The binder covered a mixed surface on small ribosomal subunit protein bS6 from Actinomycetota, where hydrophobic side chains from two helices lay among charged residues and neighbouring loops. It was an antibody Fv, and its residues are marked VH or VL and numbered sequentially along each chain. Residues without a chain label belong to the target.

Target sequence: MTKGGDAVLRQYELMTIHRPELTEGEYQQKVSELSEFLANQGAVNHETDSWGKRRLAYKIDHVSEGYYTVSRFESAPAAVDALRRVLSLADDVLRHKVVRPES

Starting design: VH: EVQLQQSGAELVRPGALVKLSCKASGFTFTYYYLHWVKQRPEQGLEWIGWILLLSGKTIYDPRFRGKASITADTSSNTAYLQLSSLTSEDAAVYYCATRLLFSSRAMKYWGQGTTLTVSA VL: DIQMTQSPSSLFASLGGKVTITCKASQDIYTTVAWFQHKPGKGPRLLIHYASRLRPGIPSRFSGSGSGRDYSFSISNLEPEDIATYYCLQYYDLWTFGGGTKLEIK

A model of the two together, with the target as the first chain:
Amino acid sequence: MTKGGDAVLRQYELMTIHRPELTEGEYQQKVSELSEFLANQGAVNHETDSWGKRRLAYKIDHVSEGYYTVSRFESAPAAVDALRRVLSLADDVLRHKVVRPES
Amino acid sequence: EVQLQQSGAELVRPGALVKLSCKASGFTFTYYYLHWVKQRPEQGLEWIGWILLLSGKTIYDPRFRGKASITADTSSNTAYLQLSSLTSEDAAVYYCATRLLFSSRAMKYWGQGTTLTVSA
Amino acid sequence: DIQMTQSPSSLFASLGGKVTITCKASQDIYTTVAWFQHKPGKGPRLLIHYASRLRPGIPSRFSGSGSGRDYSFSISNLEPEDIATYYCLQYYDLWTFGGGTKLEIK
């Protein structure tokens, strides 16, 4: 446990919903891209849980289902800021949300 | 708006080497894949390969391995296509194109093309 | 590698009419197909991806459909600005373009 050091890593949980038109293989490639992006931004201990294609509580961009992914990782806040920016621009990401889980 | 500006036309001799450039503006360069595509007169489009600007990783169509080399300079927002051992079959228009990380693999933004002529 | 066979290689059509272009993949590509418009002196323009999803800002007279190996692209209500060469692109495994279709309007 690091206290008062030069870098402070925080735990984050990211939920993403990807477009349902993706094939299973293409979806897994997107999940792989996410892992590579996080590693490049200095994130560690990342774990990914793919929930598969699921119905949405409400339509987003005229679709009623999507691929749910939950990722957990530790990173500096700057990595999360970069992640939010890229995901907001991504055509294949219907929604993303980052939270800090209870420790 | 995303814009890609390619270098001017090149006239080179067989056996030579050429380096084409593609300068990007209007976006965070490192969040994109940059692709190169070849178009020969009357023959349509051929994909050459890409570079992921975040990591420098490259992938090539097998037909272009040993012929093409893709690099980038993130400080100048410029990607390069180097073609070696030029022959008449390399004479073509070359396009750069980009797609965002986490998005469709179909290339959305394209440069204007660079004409390469190979003559003795 | 995946081959894309695009038909026809050229088309003539009338203003206000409709044309259809097809691409057949050498294997299933699971709707990972895009359609591009290409005019001389410019880079290609992405019209459709995922076989049928129209890009923002592209007129609804452009459409795409298909599954498995067989994909179609149509332009209805043809306008003079539609004179161009059209290409399909598979992006399931690497990237492969079809041979192109030159569209001319009388």
């Amino acid at each position: 446990m690091t206290k008062g050091g030069d870098a402070v890593l925080r735990q984050y949980e990211l939920m993403t919903i990807h477009r349902p038109e993706l094939t299973e293989g293409e979806y897994q490639q997107k999940v792989s891209e996410l892992s590579e992006f996080l590693a490049n931004q200095g994130a560690v201990n990342h774990e990914t849980d793919s929930w598969g294609k699921r119905r949405l509580a409400y339509k987003i961009d005229h679709v009623s289902e999507g691929y749910y992914t939950v990722s957990r990782f530790e990173s500096a806040p700057a990595a999360v800021d970069a992640l939010r920016r890229v995901l907001s621009l991504a055509d294949d990401v219907l929604r993303h949300k980052v939270v800090r889980p209870e420790s | 708006e995303v814009q890609l500006q390619q270098s001017g036309a090149e006239l080179v001799r067989p056996g030579a080497l050429v380096k084409l450039s593609c300068k990007a503006s209007g976006f965070t360069f490192t969040y994109y894949y940059l692709h190169w595509v070849k178009q020969r007169p009357e023959q349509g489009l051929e994909w050459i390969g890409w570079i992921l600007l975040l990591s420098g990783k490259t992938i090539y169509d097998p037909r272009f391995r040993g012929k093409a080399s893709i690099t980038a300079d993130t400080s100048s927002n410029t990607a390069y296509l180097q073609l070696s051992s030029l022959t008449s079959e390399d004479a073509a228009v070359y396009y750069c194109a980009t797609r965002l990380l986490f998005s469709s693999r179909a290339m959305k933004y394209w440069g204007q093309g660079t004409t390469l002529t190979v003559s003795a | 590698d995946i081959q894309m066979t695009q038909s026809p290689s050229s088309l003539f059509a009338s203003l206000g009419g409709k044309v259809t272009i097809t691409c057949k993949a050498s294997q299933d590509i699971y709707t990972t197909v895009a359609w591009f418009q290409h005019k001389p002196g410019k880079g290609p323009r992405l019209l459709i991806h995922y076989a049928s999803r129209l890009r923002p800002g592209i007129p609804s007279r452009f459409s795409g459909s298909g599954s498995g190996r067989d994909y179609s692209f149509s332009i209805s209500n043809l306008e003079p600005e539609d004179i161009a060469t059209y290409y399909c692109l598979q992006y399931y495994d690497l990237w492969t373009f079809g041979g192109g279709t030159k569209l001319e309007i009388k």

One helical stretch contributed Glu26, Gln29, Lys30, Glu33, Leu34, Glu36, Phe37 and Asn40, and the other Ala82, Arg85, Val86, Leu87 and Leu89. Beside them lay His18 on a strand and loops spanning Arg19 to Thr23 and Ala90 to Val93. At the start, VH covered much of the helical surface, while VL mainly met the loops. All structures and outcomes described here were computed, with each design judged at its predicted interface, and none was measured.

## Round 1: VL Y50W

With VL Y50W in CDR-L2, the predicted association with the target deteriorated sharply. VL Tyr50 had rested against Leu22, Glu26 and Asp92 and hydrogen-bonded to Asp92. Tryptophan is bulkier and lacks the hydroxyl, either of which may have mattered, but the variant could not be placed reliably, so its contacts were unknown. The starting design remained the running best.

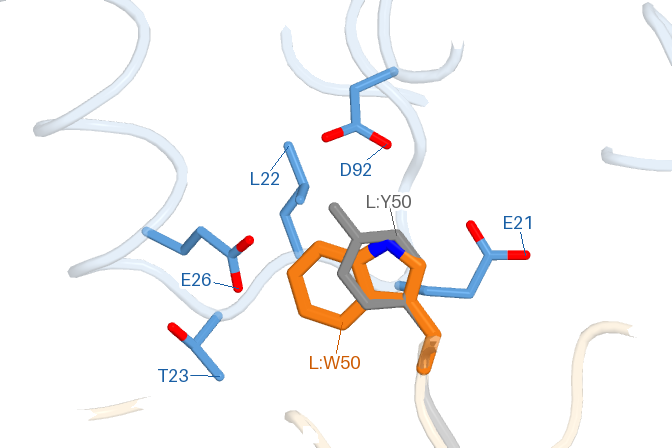
VL Y50W is overlaid on the earlier design's pose near Leu22, Glu26 and Asp92, with the old side chain gray, the new one orange and target residues blue. In every panel, a dashed line is a polar contact in that particular model; some don't hold up in repeat predictions, and the text doesn't count them.

## Round 2: VH R105Y

The VH R105Y variant, altered in CDR-H3, had lower predicted affinity than the running best. VH Arg105 had lain against Gln29 and hydrogen-bonded to it, whereas the tyrosine leaned on Asp91. A new salt bridge from VH Arg99 to Glu33 and a hydrogen bond from VH Ser103 to Asp91 did not compensate. Removing a positive charge near an acidic surface may have contributed, and the arginine stayed.

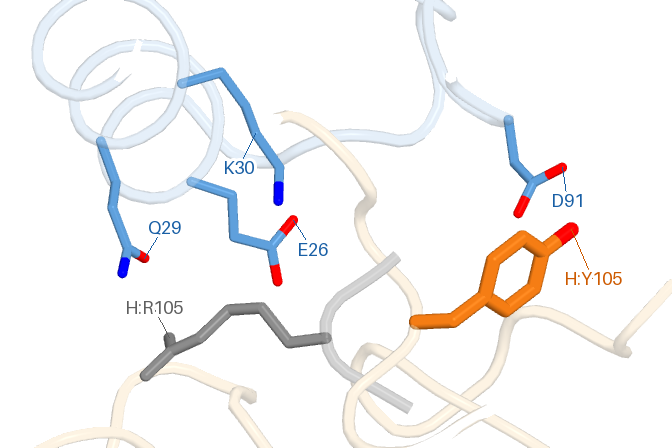
VH R105Y is shown with Gln29, Lys30 and Asp91.

## Round 3: VH L54F

Within CDR-H2, the VH L54F mutation increased the binder's predicted affinity. The leucine had touched Phe37 and Asn40. Phenylalanine kept both, extended to Glu36 and formed a hydrogen bond from its backbone to Asn40. The broad, flat ring probably covered this part of the helix more fully, and the variant became the running best.

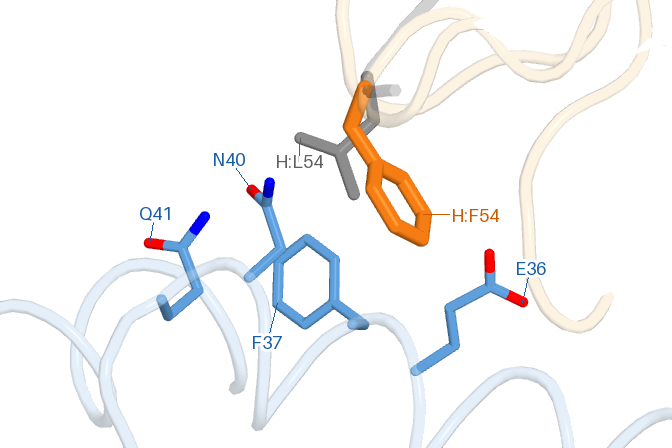
VH L54F is shown with Glu36, Phe37, Asn40 and Gln41.

## Round 4: VH S104P

For predicted binding, VH S104P in CDR-H3 was very harmful. The backbone of VH Ser104 had hydrogen-bonded to Asp91 and Asp92, while proline merely rested against them. Proline has no amide hydrogen to donate and restricts the shape of a loop, which likely explained the loss at this acidic site. The serine was retained.

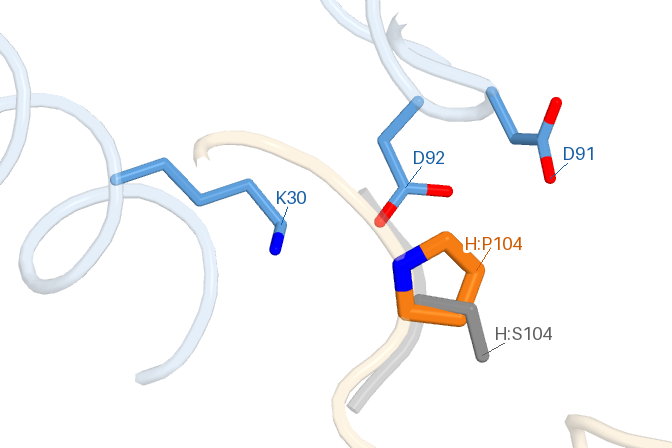
VH S104P is shown with Lys30, Asp91 and Asp92.

## Round 5: VH F54K

The VH F54K variant was predicted to bind far less strongly than the running best. The phenylalanine had spanned Glu36, Phe37 and Asn40, but with lysine no dependable arrangement of the complex emerged. Although Glu36 offered an opposite charge nearby, a flexible, charged side chain was presumably a poor substitute for a ring against Phe37. The mutation was dropped.

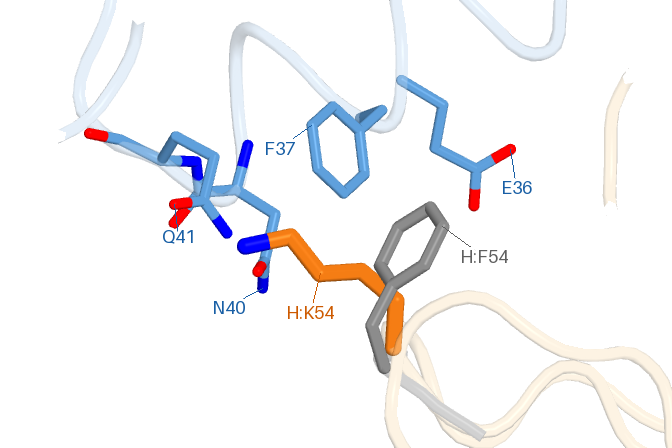
VH F54K is overlaid on the earlier design's pose beside Glu36, Phe37 and Asn40.

## Round 6: VH K57R

With VH K57R in CDR-H2, the modelled association improved. The lysine had only grazed Glu36, whereas arginine formed a salt bridge with it. The charge was unchanged, so the reach and broad hydrogen-bonding tip of arginine probably made the difference. VH Leu52 and VH Ser55 also engaged Glu36, and VL Thr32 met Glu26, although VH Leu100 left Ala90. The mutation joined VH L54F in the running best.

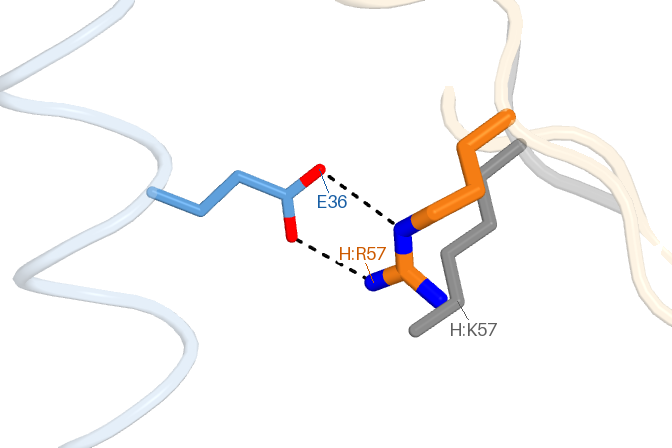
VH K57R is shown with Glu36.

## Round 7: VH F102N

The CDR-H3 variant VH F102N rose above the running best in predicted affinity. The phenylalanine had sat among Glu33, Leu34, Phe37, Val86 and Leu87, with its backbone hydrogen-bonded to Glu33. Asparagine kept that bond and added hydrogen bonds to His18, Glu33 and the backbone of Lys30, along with a backbone-to-backbone bond with Asp92. It nestled against Lys30, Leu34 and Val93.

A site that had looked hydrophobic thus held polar partners, which a small amide able to both donate and accept hydrogen bonds seemed to satisfy. Elsewhere, VH Tyr31 reached Ala82 and VH Leu100 regained Ala90, while the recent contacts of VH Leu52, VH Ser55 and VL Thr32 disappeared. The mutation was carried forward.

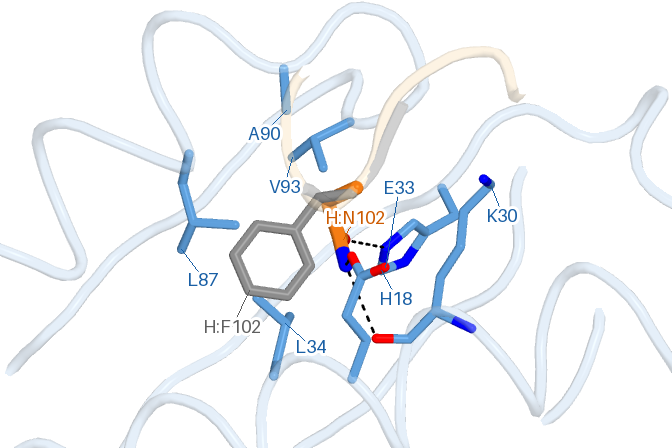
VH F102N is shown with His18, Lys30, Glu33, Leu34, Leu87 and Val93.

## Round 8: VH S103G

The VH S103G mutation in CDR-H3 left predicted affinity essentially unaltered. Glycine preserved the backbone hydrogen bond to Lys30 but lost the serine's bond to the backbone of Asp91, and the link between VH Asn102 and Asp92 also went. Neither loss carried an evident cost, suggesting that this side chain was dispensable. With no gain, the running best kept its serine.

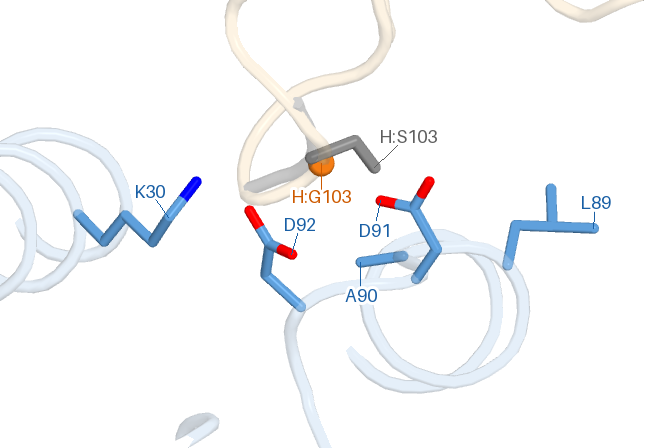
VH S103G is shown with Lys30, Ala90, Asp91 and Asp92.

## Round 9: VH Y31F

In CDR-H1, VH Y31F was detrimental to computed binding. Both rings lay against Phe37, Ala82, Arg85 and Val86, and the variant even added a contact between VL Thr32 and Glu26, so the contacts did not explain the decline. The hydroxyl may have suited the partly polar surroundings near Arg85. Tyrosine stayed.

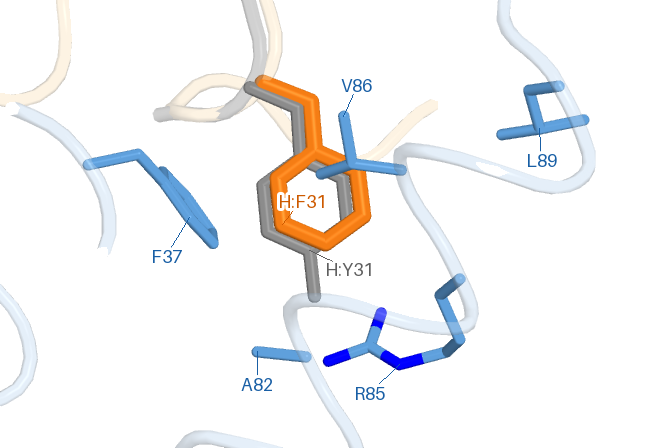
VH Y31F is shown with Phe37, Ala82, Arg85 and Val86.

## Round 10: VL Y30D

The VL Y30D variant, altered in CDR-L1, was expected to bind about as strongly as the running best. Aspartate touched Thr23 just as tyrosine had, although the salt bridge between VL Arg53 and Asp92 was lost. Tolerance of such a different side chain suggested that this peripheral position contributed little. The running best was unchanged.

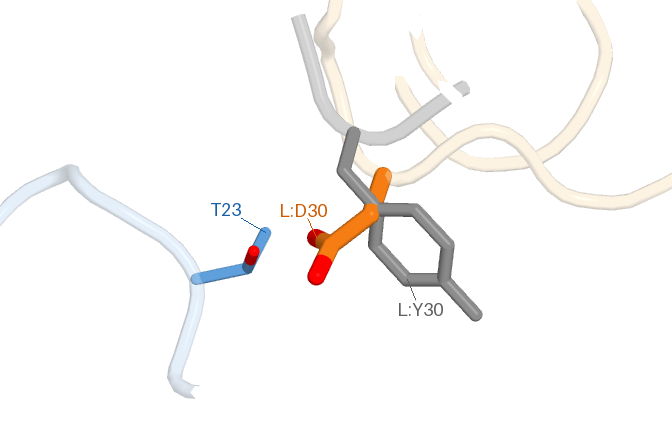
VL Y30D is shown with Thr23.

## Round 11: VH F54L

With the reversion VH F54L, the predicted association weakened. Leucine now touched Glu36, Phe37 and Asn40, as phenylalanine did, but lacked the backbone hydrogen bond to Asn40. A regained bond from VH Ser55 to Glu36 did not make up the difference. Phenylalanine had outperformed leucine in two backgrounds, each time with the Asn40 bond present, and it was kept.

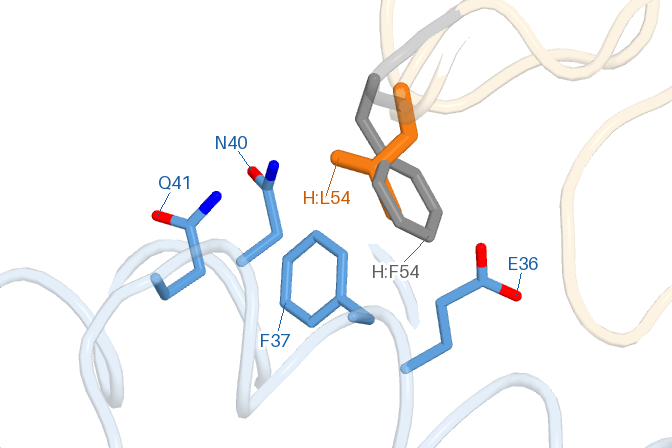
VH F54L is shown with Glu36, Phe37, Asn40 and Gln41.

## Round 12: VH N102L

For variant VH N102L, computed affinity fell far below that of the running best. Leucine settled against Glu33, Leu34, Val86 and Leu87, much as the original phenylalanine had, and of the asparagine's hydrogen bonds only the backbone one to Glu33 survived. VH Leu101 also lost Val86, while VH Ser103 gained Ala90. Because leucine is close to asparagine in size, the result pointed to polarity, more than compactness, as the advantage here. Asparagine remained.

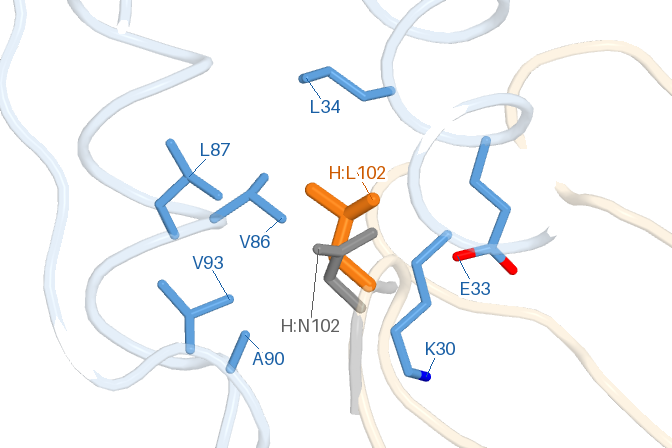
VH N102L is shown with Lys30, Glu33, Leu34, Val86, Leu87 and Val93.

## Round 13: VH R105T

The VH R105T mutation decreased predicted affinity. By then the arginine only brushed Gln29, and threonine made a hydrogen bond to Asp91. However, VH Ser103 and VH Ser104 lost their backbone bonds to Lys30 and Asp91, respectively, despite gaining other contacts, and the salt bridge from VL Arg53 to Asp92 broke. Since tyrosine had also turned toward Asp91 and fared worse, arginine may have helped through its charge or by supporting the loop's arrangement. It was retained.

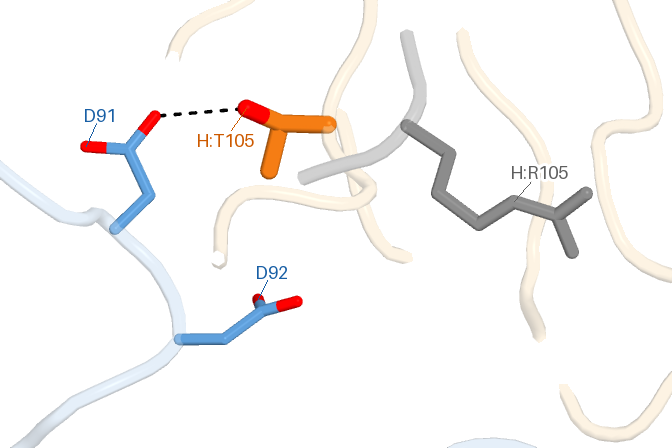
VH R105T is shown with Asp91 and Asp92, with the old binder overlaid on the new pose.

## Round 14: VL Y50W

Tried on the updated running best, VL Y50W was harmful to modelled binding. Tyrosine had contacted Leu22 and Asp92 and hydrogen-bonded to the latter. Tryptophan lay against Glu21 and Leu22 and left Asp92, while VH Ser104 lost its backbone bond to Asp91 and VH Ser103 came to rest on that residue. The decline was milder than in round 1, but both results fitted a preference for the smaller, hydroxyl-bearing ring, which stayed.

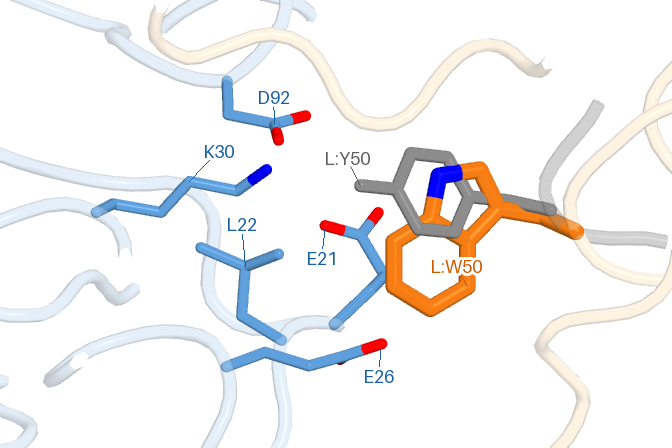
VL Y50W is shown with Glu21, Leu22, Glu26 and Asp92.

## Round 15: VH N102R

The VH N102R variant was predicted to bind much less strongly than the running best. It yielded no trustworthy placement to compare with the asparagine's network around His18, Lys30, Glu33 and Asp92. Arginine was probably too long, or its charge too costly to bury beside Leu34 and Val93, so polarity alone seemed insufficient. The mutation was discarded.

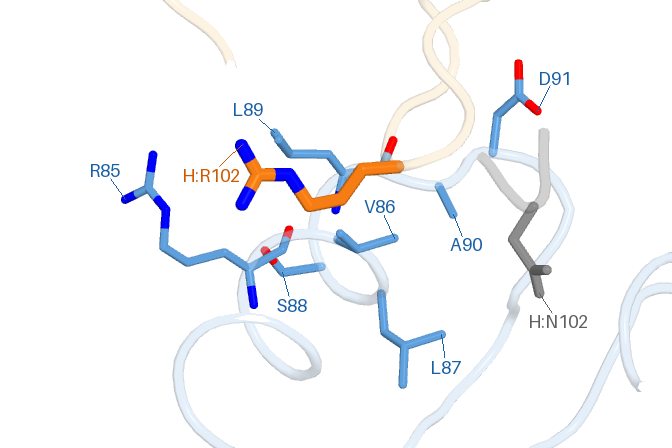
VH N102R is overlaid on the earlier design's pose near Val86, Leu87, Ala90 and Asp91.

## Round 16: VH R57H

With VH R57H, the computed association deteriorated greatly. The salt bridge to Glu36 vanished, and histidine, shorter and mostly uncharged at neutral pH, found no lasting partner on the target. Contacts also shifted farther away, as VH Ser103 and VH Ser104 lost backbone bonds to Lys30 and Asp91 while CDR-H3 made other contacts with Asp91 and Asp92. Together with the lysine result, this suggested that the position needed both charge and reach. Arginine stayed.

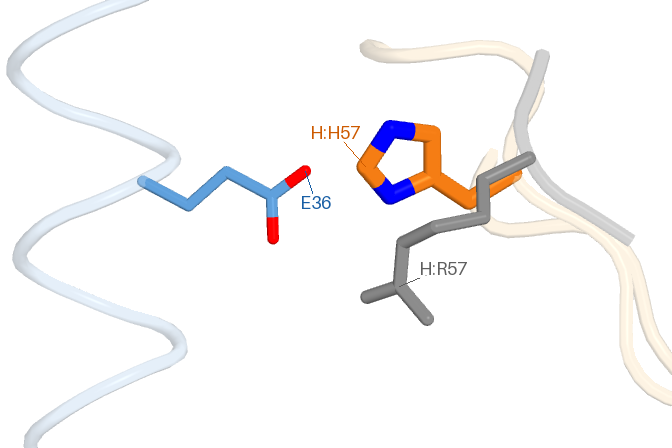
VH R57H is shown with Glu36.

## The final design and what the target favored

The best design overall carried VH L54F, VH K57R and VH F102N. Its interface was modelled with confidence, and its predicted binding was far better than that of the starting design.

Final design: VH: EVQLQQSGAELVRPGALVKLSCKASGFTFTYYYLHWVKQRPEQGLEWIGWILLFSGRTIYDPRFRGKASITADTSSNTAYLQLSSLTSEDAAVYYCATRLLNSSRAMKYWGQGTTLTVSA VL: DIQMTQSPSSLFASLGGKVTITCKASQDIYTTVAWFQHKPGKGPRLLIHYASRLRPGIPSRFSGSGSGRDYSFSISNLEPEDIATYYCLQYYDLWTFGGGTKLEIK

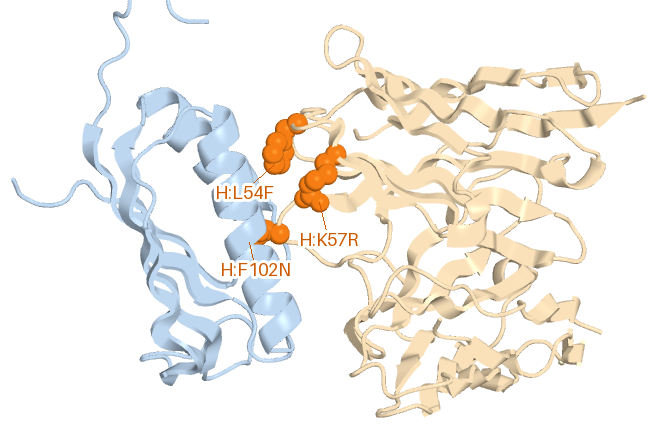
The whole final complex is shown with the target pale blue, the binder pale orange and the side chains that differ from the start as orange spheres.

At the centre of the interface, the predictions favored a small, neutral amide at VH 102, hydrogen-bonding to His18, Lys30 and Glu33. Along the helix, they favored phenylalanine at VH 54 against Phe37 and Asn40, and arginine at VH 57 paired with Glu36. Tyrosine was preferred at VH 31, over Phe37 and Val86, and at VL 50, beside Asp92. The acidic Asp91 and Asp92 loop suited a backbone able to donate hydrogen bonds at VH 104, and arginine did best at VH 105 despite little direct contact.

VH Tyr33, VH Leu100, VH Leu101, VL Arg53 and VL Arg55 also made contacts, but were never varied. VH 103 and VL 30 each tolerated the replacement tried.

The predictions argued most strongly against hydrophobic or long, charged side chains at VH 102, proline at VH 104, lysine at VH 54, histidine at VH 57 and tryptophan at VL 50. They also disfavored removing the hydroxyl at VH 31 or trading the arginine at VH 105 for a neutral contact with Asp91.